# Shaping a nanobody against a clostridial nucleotidyltransferase domain protein

Target, a nucleotidyltransferase domain protein from Clostridia: MDKERPDIQAIIEQFADALKNQGIQIDKIILFGSQARGDAREDSDIDLLVVSSDFAQMPLYRRYEVLGKALARVMQPIEPLACTPEEVQVEKLSKASFLYDVLARQKTVEYRL

Starting binder, a nanobody: QVQLQESGGGLVQPGGSLRLSCAASGYTGPFFLSNWVRQAPGEGREWVSGIREASGSTYYADSVKGRFTIARDNVKNTLYLLMDSLKSDDTAVYYCARERFVGGGFSLHTYWGQGTQVTVSS

In silico complex, binder last:
């Protein structure tokens, strides 16, 4: 008898809704890390890249204030990063960067919400 | 002026361990994302590991997962990389790359150390 896994899509949708309620239009959310690989444990973090052109209009600390409010509402072990569409253009990223590793080398799952 | 200095490299046999350190001077506040990057002879630079300093969340390249541990000492503002189960492919110059908010919080600037050599050979 297979045990049902947590519904990662439902969690991502709840987080996206919490961002939308703050006026953030989401271009996409990219899942990476253990949840994307399929080797997550029960306590594993949910690693997300949140891509929004609205983030271009604010200083970086404001991006993380917005993410923090959404985290407080959803209460799941989400580890979000805030990016603009320009910041996730792989061809412009240094191959020595963390974000390049995520986007070009790791397994990811995109969600368009 | 922010300066980063790596230390702790050396020669070690396969299966051995090393601890790298990255000390910061000229800035006492937290960095945003702190990373280890390595460059093997004749190769490009490869991201190895990172830590989000505010949350403590850690990330690893697949090639080092389970063998390397990144950590930060909040008091000393020092970044560490504990390397266990070293293999010959881990031979490289290891660089500290730490990001700090600049421009009133609108952009990030990445500071680089000079590197420390790690050589894994029998």

At the start, the binder's L33, W47 and Y59 gather around target F98, and binder F32 rests against target Y64. The CDR2 loop approaches an acidic patch made of target D45, D47 and E79, while CDR3 lies against target P59 and L60. Residues are numbered sequentially along each chain, without an antibody numbering scheme.

All structures and outcomes here come from a computational model, and real binding may differ. Each design is compared with the template, meaning the best design so far.

## CDR2 and CDR3 at the target surface

Q: Is Y59I a gain, a loss or neutral for binding?

A: A large predicted loss. Binder Y59, in CDR2, lies against the rings of target F32 and F98. With isoleucine, the binder cannot be placed reliably on the target. A short, branched side chain probably makes a poor substitute for the broad ring, and Y59 stays.

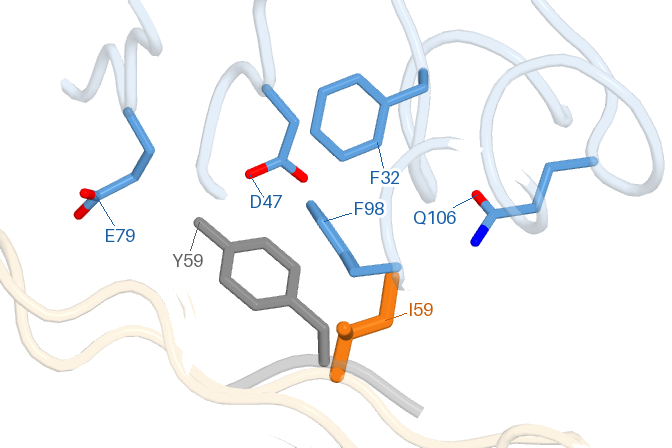
Y59I near target F32, D47, E79, F98 and Q106, with the old side chain gray, the new one orange and target residues blue. Each close-up shows one of several predicted models, with close polar atoms joined by dashes; some don't hold up in repeat predictions, and the text doesn't count them.

Q: Does S107G sacrifice binding strength?

A: No, predicted strength improves. Serine and glycine at this CDR3 position both only graze target L60. Elsewhere, binder F106 gains contact with target Y61, and binder R52 gains a hydrogen bond to the backbone of target E79. Binder S57 stops packing against E79, and binder G105 loses its backbone hydrogen bond with L60. Glycine may let the loop settle differently. This design becomes the template.

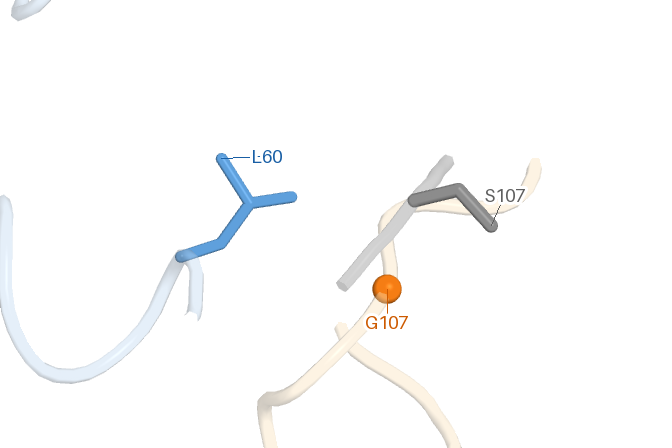
S107G beside target L60.

Q: Suppose S57K is introduced into the binder. What happens to binding?

A: It is predicted to improve. In the template, binder S57 in CDR2 hydrogen-bonds to target D45. Lysine forms salt bridges with target D45 and D47 and lies against E79, so its length and positive charge appear well suited to this acidic patch. The backbone bond from binder G105 to target L60 also returns. K57 is carried forward.

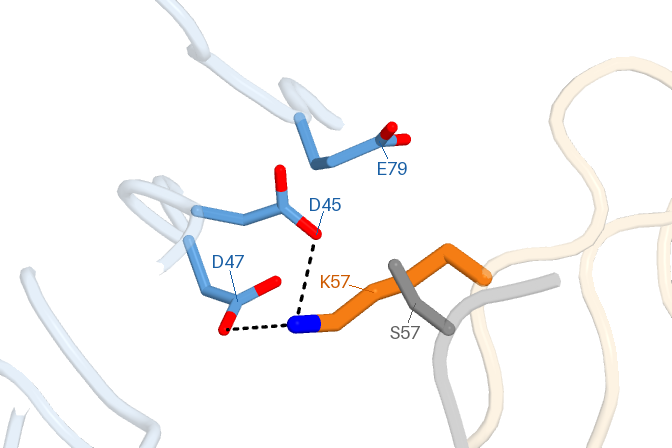
S57K with target D45, D47 and E79.

Q: Does G107E weaken or strengthen binding to the target?

A: It strengthens modelled binding. Glutamate, like glycine, only brushes target L60, so the contacts do not explain the gain. Since a larger, charged residue outdoes glycine, flexibility alone is unlikely to account for the preferences here. E107 joins the template.

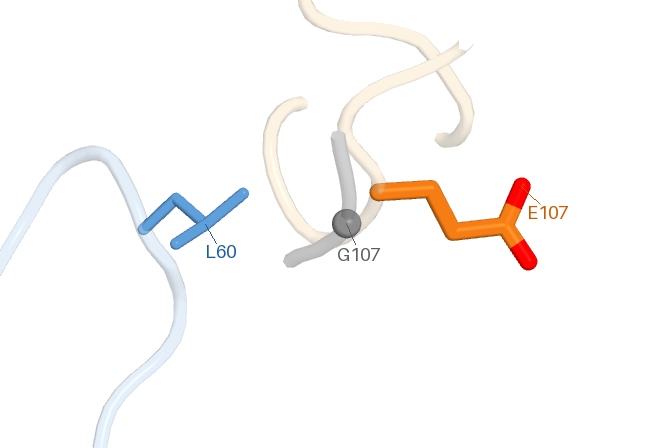
G107E beside target L60.

Q: How does Y59F fare compared with the template?

A: Far worse, by prediction. Phenylalanine still meets target F32 and F98, but it lacks the hydroxyl through which binder Y59 hydrogen-bonds to target D47 in this template. That polar tip may matter where the aromatic surface borders the acidic patch. Y59 is kept.

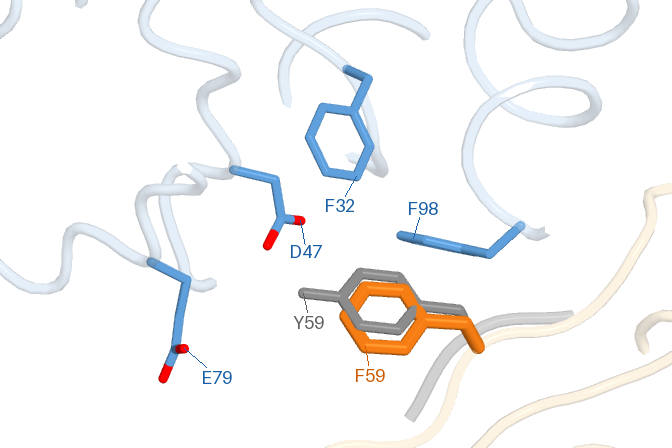
Y59F among target F32, D47, E79 and F98.

Q: Is L108Y a gain-of-affinity change?

A: No, predicted affinity is about the same. Binder L108, in CDR3, makes only glancing contact with target L60, and tyrosine finds no lasting partner. There seems to be little to lose here, and the larger ring adds nothing. The template keeps L108.

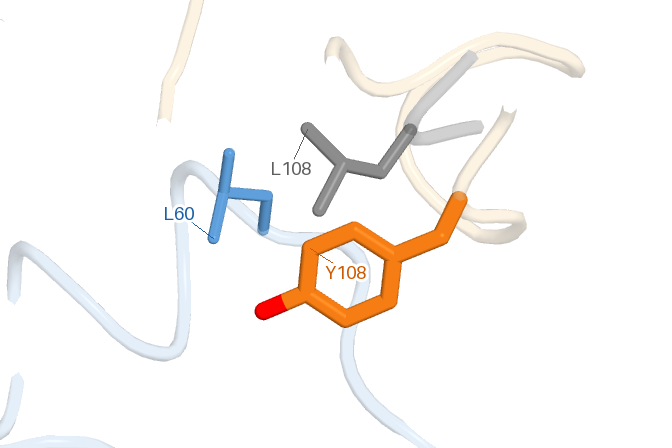
L108Y near target L60.

## CDR1 beside target F98

Q: Does N35P count as a gain, a loss or neutral?

A: A large loss in computed binding. Binder N35 only skims target F98, and proline has no stable contact. CDR2 suffers too: binder R52 leaves target L81, and the hydrogen bonds from binder S55 to target E79 and from binder Y59 to target D47 disappear. Proline restricts the backbone and lacks an amide hydrogen, so it may distort the support for CDR2. N35 stays.

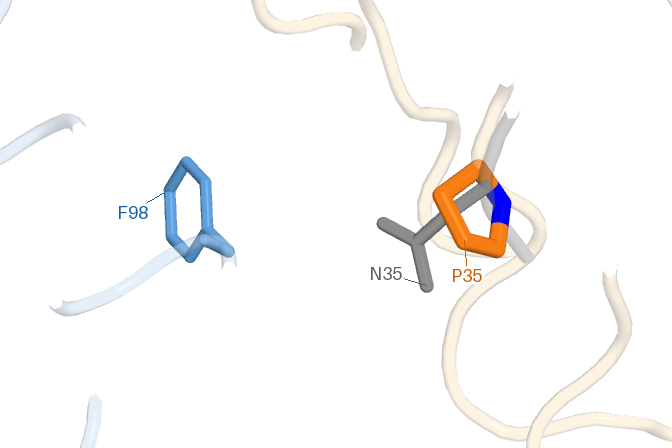
N35P near target F98.

Q: Does N35D sacrifice binding strength?

A: Yes, predicted strength falls sharply. Aspartate is nearly the size of asparagine, which lightly touches target F98, yet the model no longer finds a dependable binding arrangement. A negative charge may be poorly tolerated here. Together with the proline result, this suggests that binder N35 has a structural role, and it is retained.

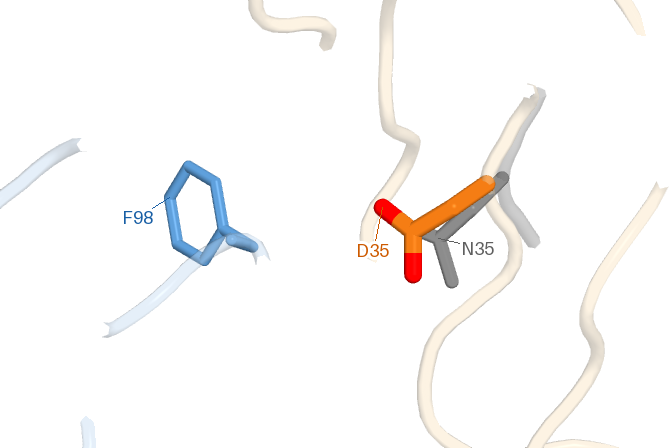
N35D near target F98.

Q: Suppose the binder carries L33I. What happens to binding?

A: It is expected to weaken greatly. Leucine and isoleucine both press against target F98, so the contacts leave the loss unexplained. Isoleucine branches closer to the backbone and may fit less well despite its similar hydrophobicity. L33 remains in the template.

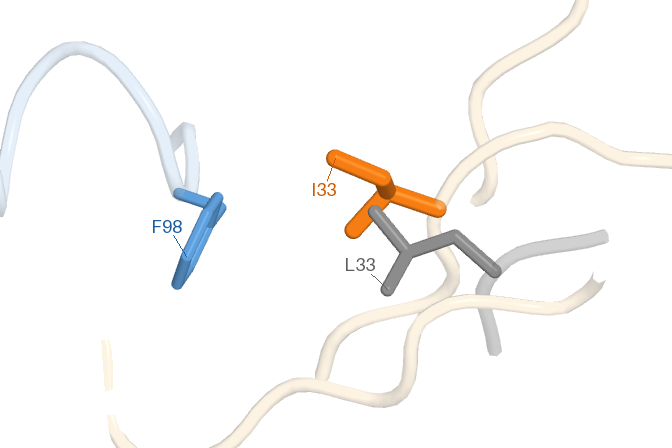
L33I against target F98.

## The loops around target E79, L81 and L60

Q: Does R52V/K57H weaken or strengthen binding?

A: It greatly weakens predicted binding. Binder R52 forms a salt bridge with target E79, hydrogen-bonds to the backbone of P80 and touches L81. Valine keeps only the L81 contact. Histidine at binder position 57 still lies against target D45 and E79, but a hydrogen bond to D47 replaces lysine's salt bridges. Losing positive charge beside the acidic patch is a plausible cause, though neither change is tested alone. Neither is kept.

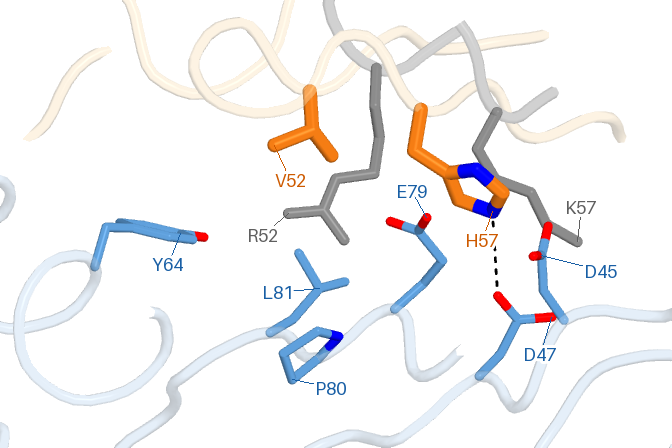
R52V/K57H with target D45, D47, Y64, E79, P80 and L81.

Q: Briefly, how does F101I/F106Y fare against the template?

A: It fares better in the prediction. In CDR3, I101 keeps the contact that phenylalanine makes with target L60. Binder F106 lies against target P59 and Y61, whereas Y106 meets M58 and P59. The loop may fit this surface better, but the credit cannot be divided between the changes. The gain comes despite lost hydrogen bonds from binder S55 to target E79 and from binder Y59 to target D47. Both changes enter the template.

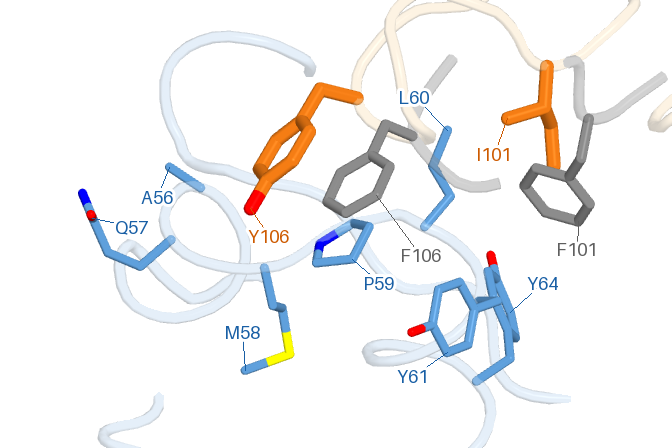
F101I/F106Y near target M58, P59, L60, Y61 and Y64.

Q: Is V102S a gain-of-affinity change?

A: No, computed affinity is essentially unchanged. Neither valine nor serine at this CDR3 position holds a contact with the target. The hydrogen bonds from binder S55 and Y59 reappear without clear benefit, which cautions against judging a design by such bonds alone. V102 stays.

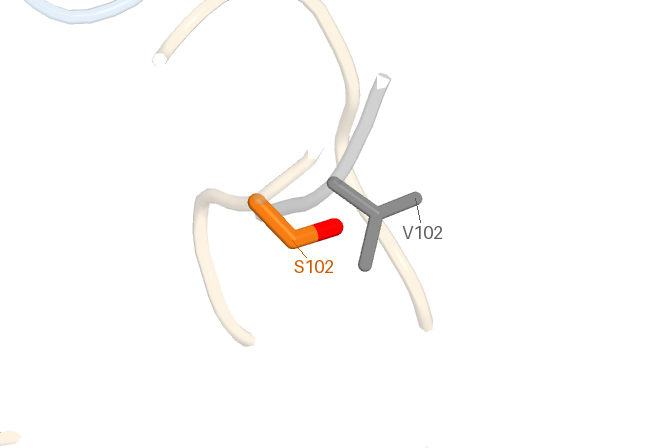
V102S, with no target residue close enough to draw.

Q: Is F32L/R52L a gain, a loss or neutral?

A: Neutral, as modelled. Leucine at binder position 32 preserves the contact with target Y64. In this template, binder R52 rests on target L81 without its earlier salt bridge, and leucine touches both L81 and E79. Elsewhere, contacts shift from CDR3 toward the binder's framework, where V37 meets target A96 and W47 forms a backbone hydrogen bond with target K95. These effects may offset one another, and the template is unchanged.

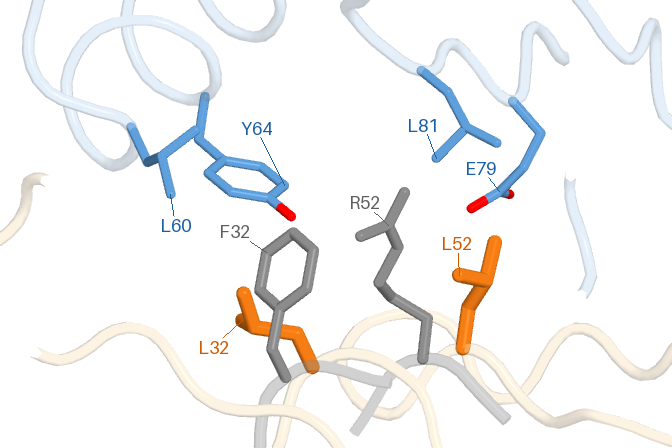
F32L/R52L with target L60, Y64, E79 and L81.

Q: Does A54K sacrifice binding strength?

A: No, predicted strength is preserved. Neither alanine nor lysine at this CDR2 position engages the target consistently. Binder S55 and Y59 regain their hydrogen bonds, while binder Y106 loses target M58. Added positive charge seems to help only where it reaches an acidic partner, as binder K57 does. A54 is kept.

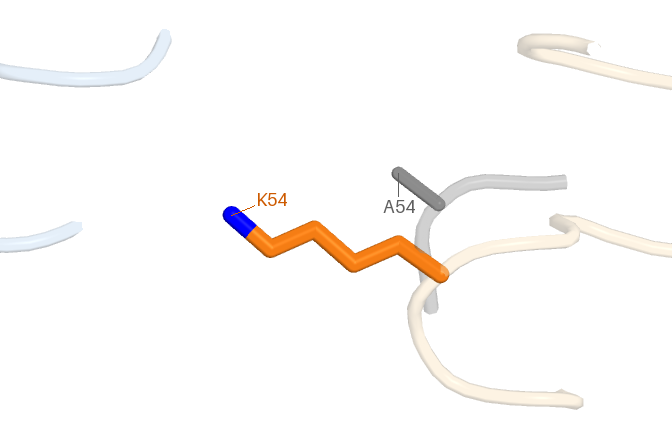
A54K, with no target residue near enough to show.

Q: Suppose Y59M is introduced. What happens to binding?

A: It is predicted to weaken. Methionine keeps tyrosine's contact with target F98 but misses target F32, and binder L33 also loses F98. New contacts elsewhere, with target A96 and E79, apparently do not compensate. A flexible chain probably covers this aromatic surface less well than tyrosine, so Y59 stays.

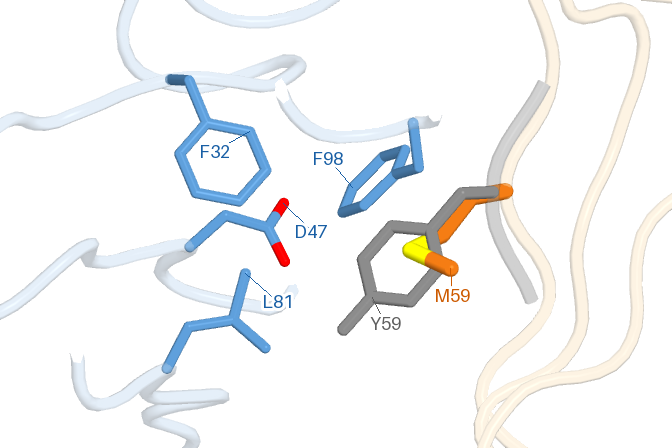
Y59M among target F32, D47, L81 and F98.

Q: Does R52Y/G105A weaken or strengthen binding?

A: It weakens modelled binding severely. Tyrosine at binder position 52 touches target L81, as arginine does. Alanine at 105 loses glycine's backbone hydrogen bond with target L60 and merely grazes target A56. Binder L108 also leaves L60, although binder F32 reaches it. The added methyl group may disturb CDR3, but the bulky tyrosine could also be responsible. Neither change is adopted.

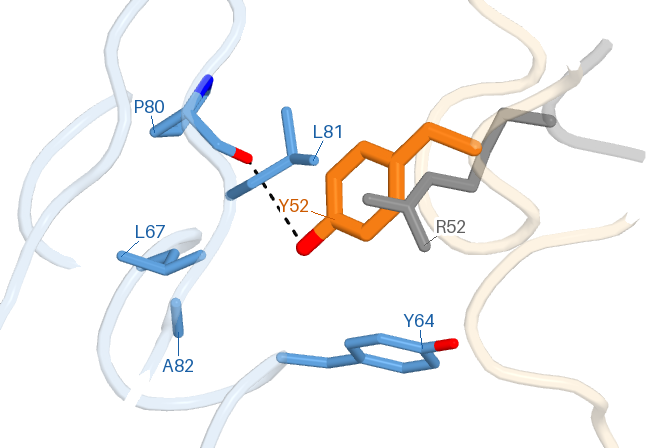
R52Y near target Y64, L67, P80, L81 and A82.

## The whole interface

The best design carries S57K/F101I/F106Y/S107E, with position 107 reached by way of glycine. It is predicted to bind far better than the starting nanobody, and its interface is modelled with confidence.

Its sequence is: QVQLQESGGGLVQPGGSLRLSCAASGYTGPFFLSNWVRQAPGEGREWVSGIREASGKTYYADSVKGRFTIARDNVKNTLYLLMDSLKSDDTAVYYCARERIVGGGYELHTYWGQGTQVTVSS

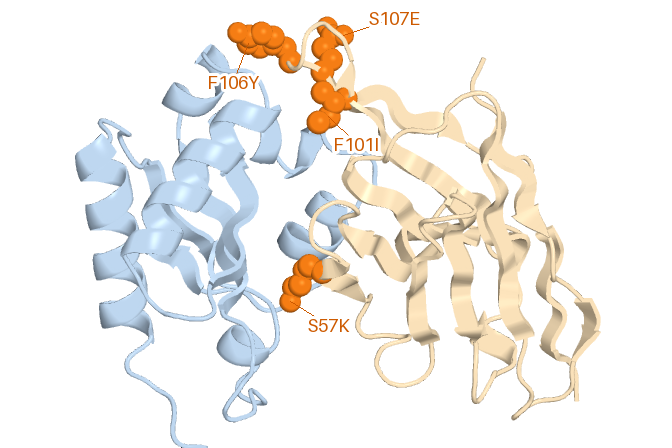
The final complex, with the target pale blue, the binder pale orange and side chains that differ from the start shown as orange spheres.

Around target F98, the predictions favor keeping the binder's original side chains. Tyrosine at 59 outperforms isoleucine, phenylalanine and methionine, and leucine at 33 outperforms isoleucine. Binder W47 spans target A96, S97, F98 and D101, although no design tests its replacement.

At the acidic patch, the predictions favor a long, positive side chain at binder position 57, where lysine reaches target D45 and D47. Binder position 52 covers target L81 and tolerates leucine, at least alongside F32L. Against target M58, P59 and L60, the favored CDR3 combines hydrophobic I101 with aromatic Y106, retains the backbone hydrogen bond of G105, and carries glutamate at 107 for reasons the contacts do not reveal.

The predictions argue against proline or aspartate at binder position 35, against the pairs R52V/K57H and R52Y/G105A, and against assuming that similar side chains are interchangeable beside target F98. The changes tried at binder positions 54, 102 and 108 find no lasting partner and bring no expected benefit.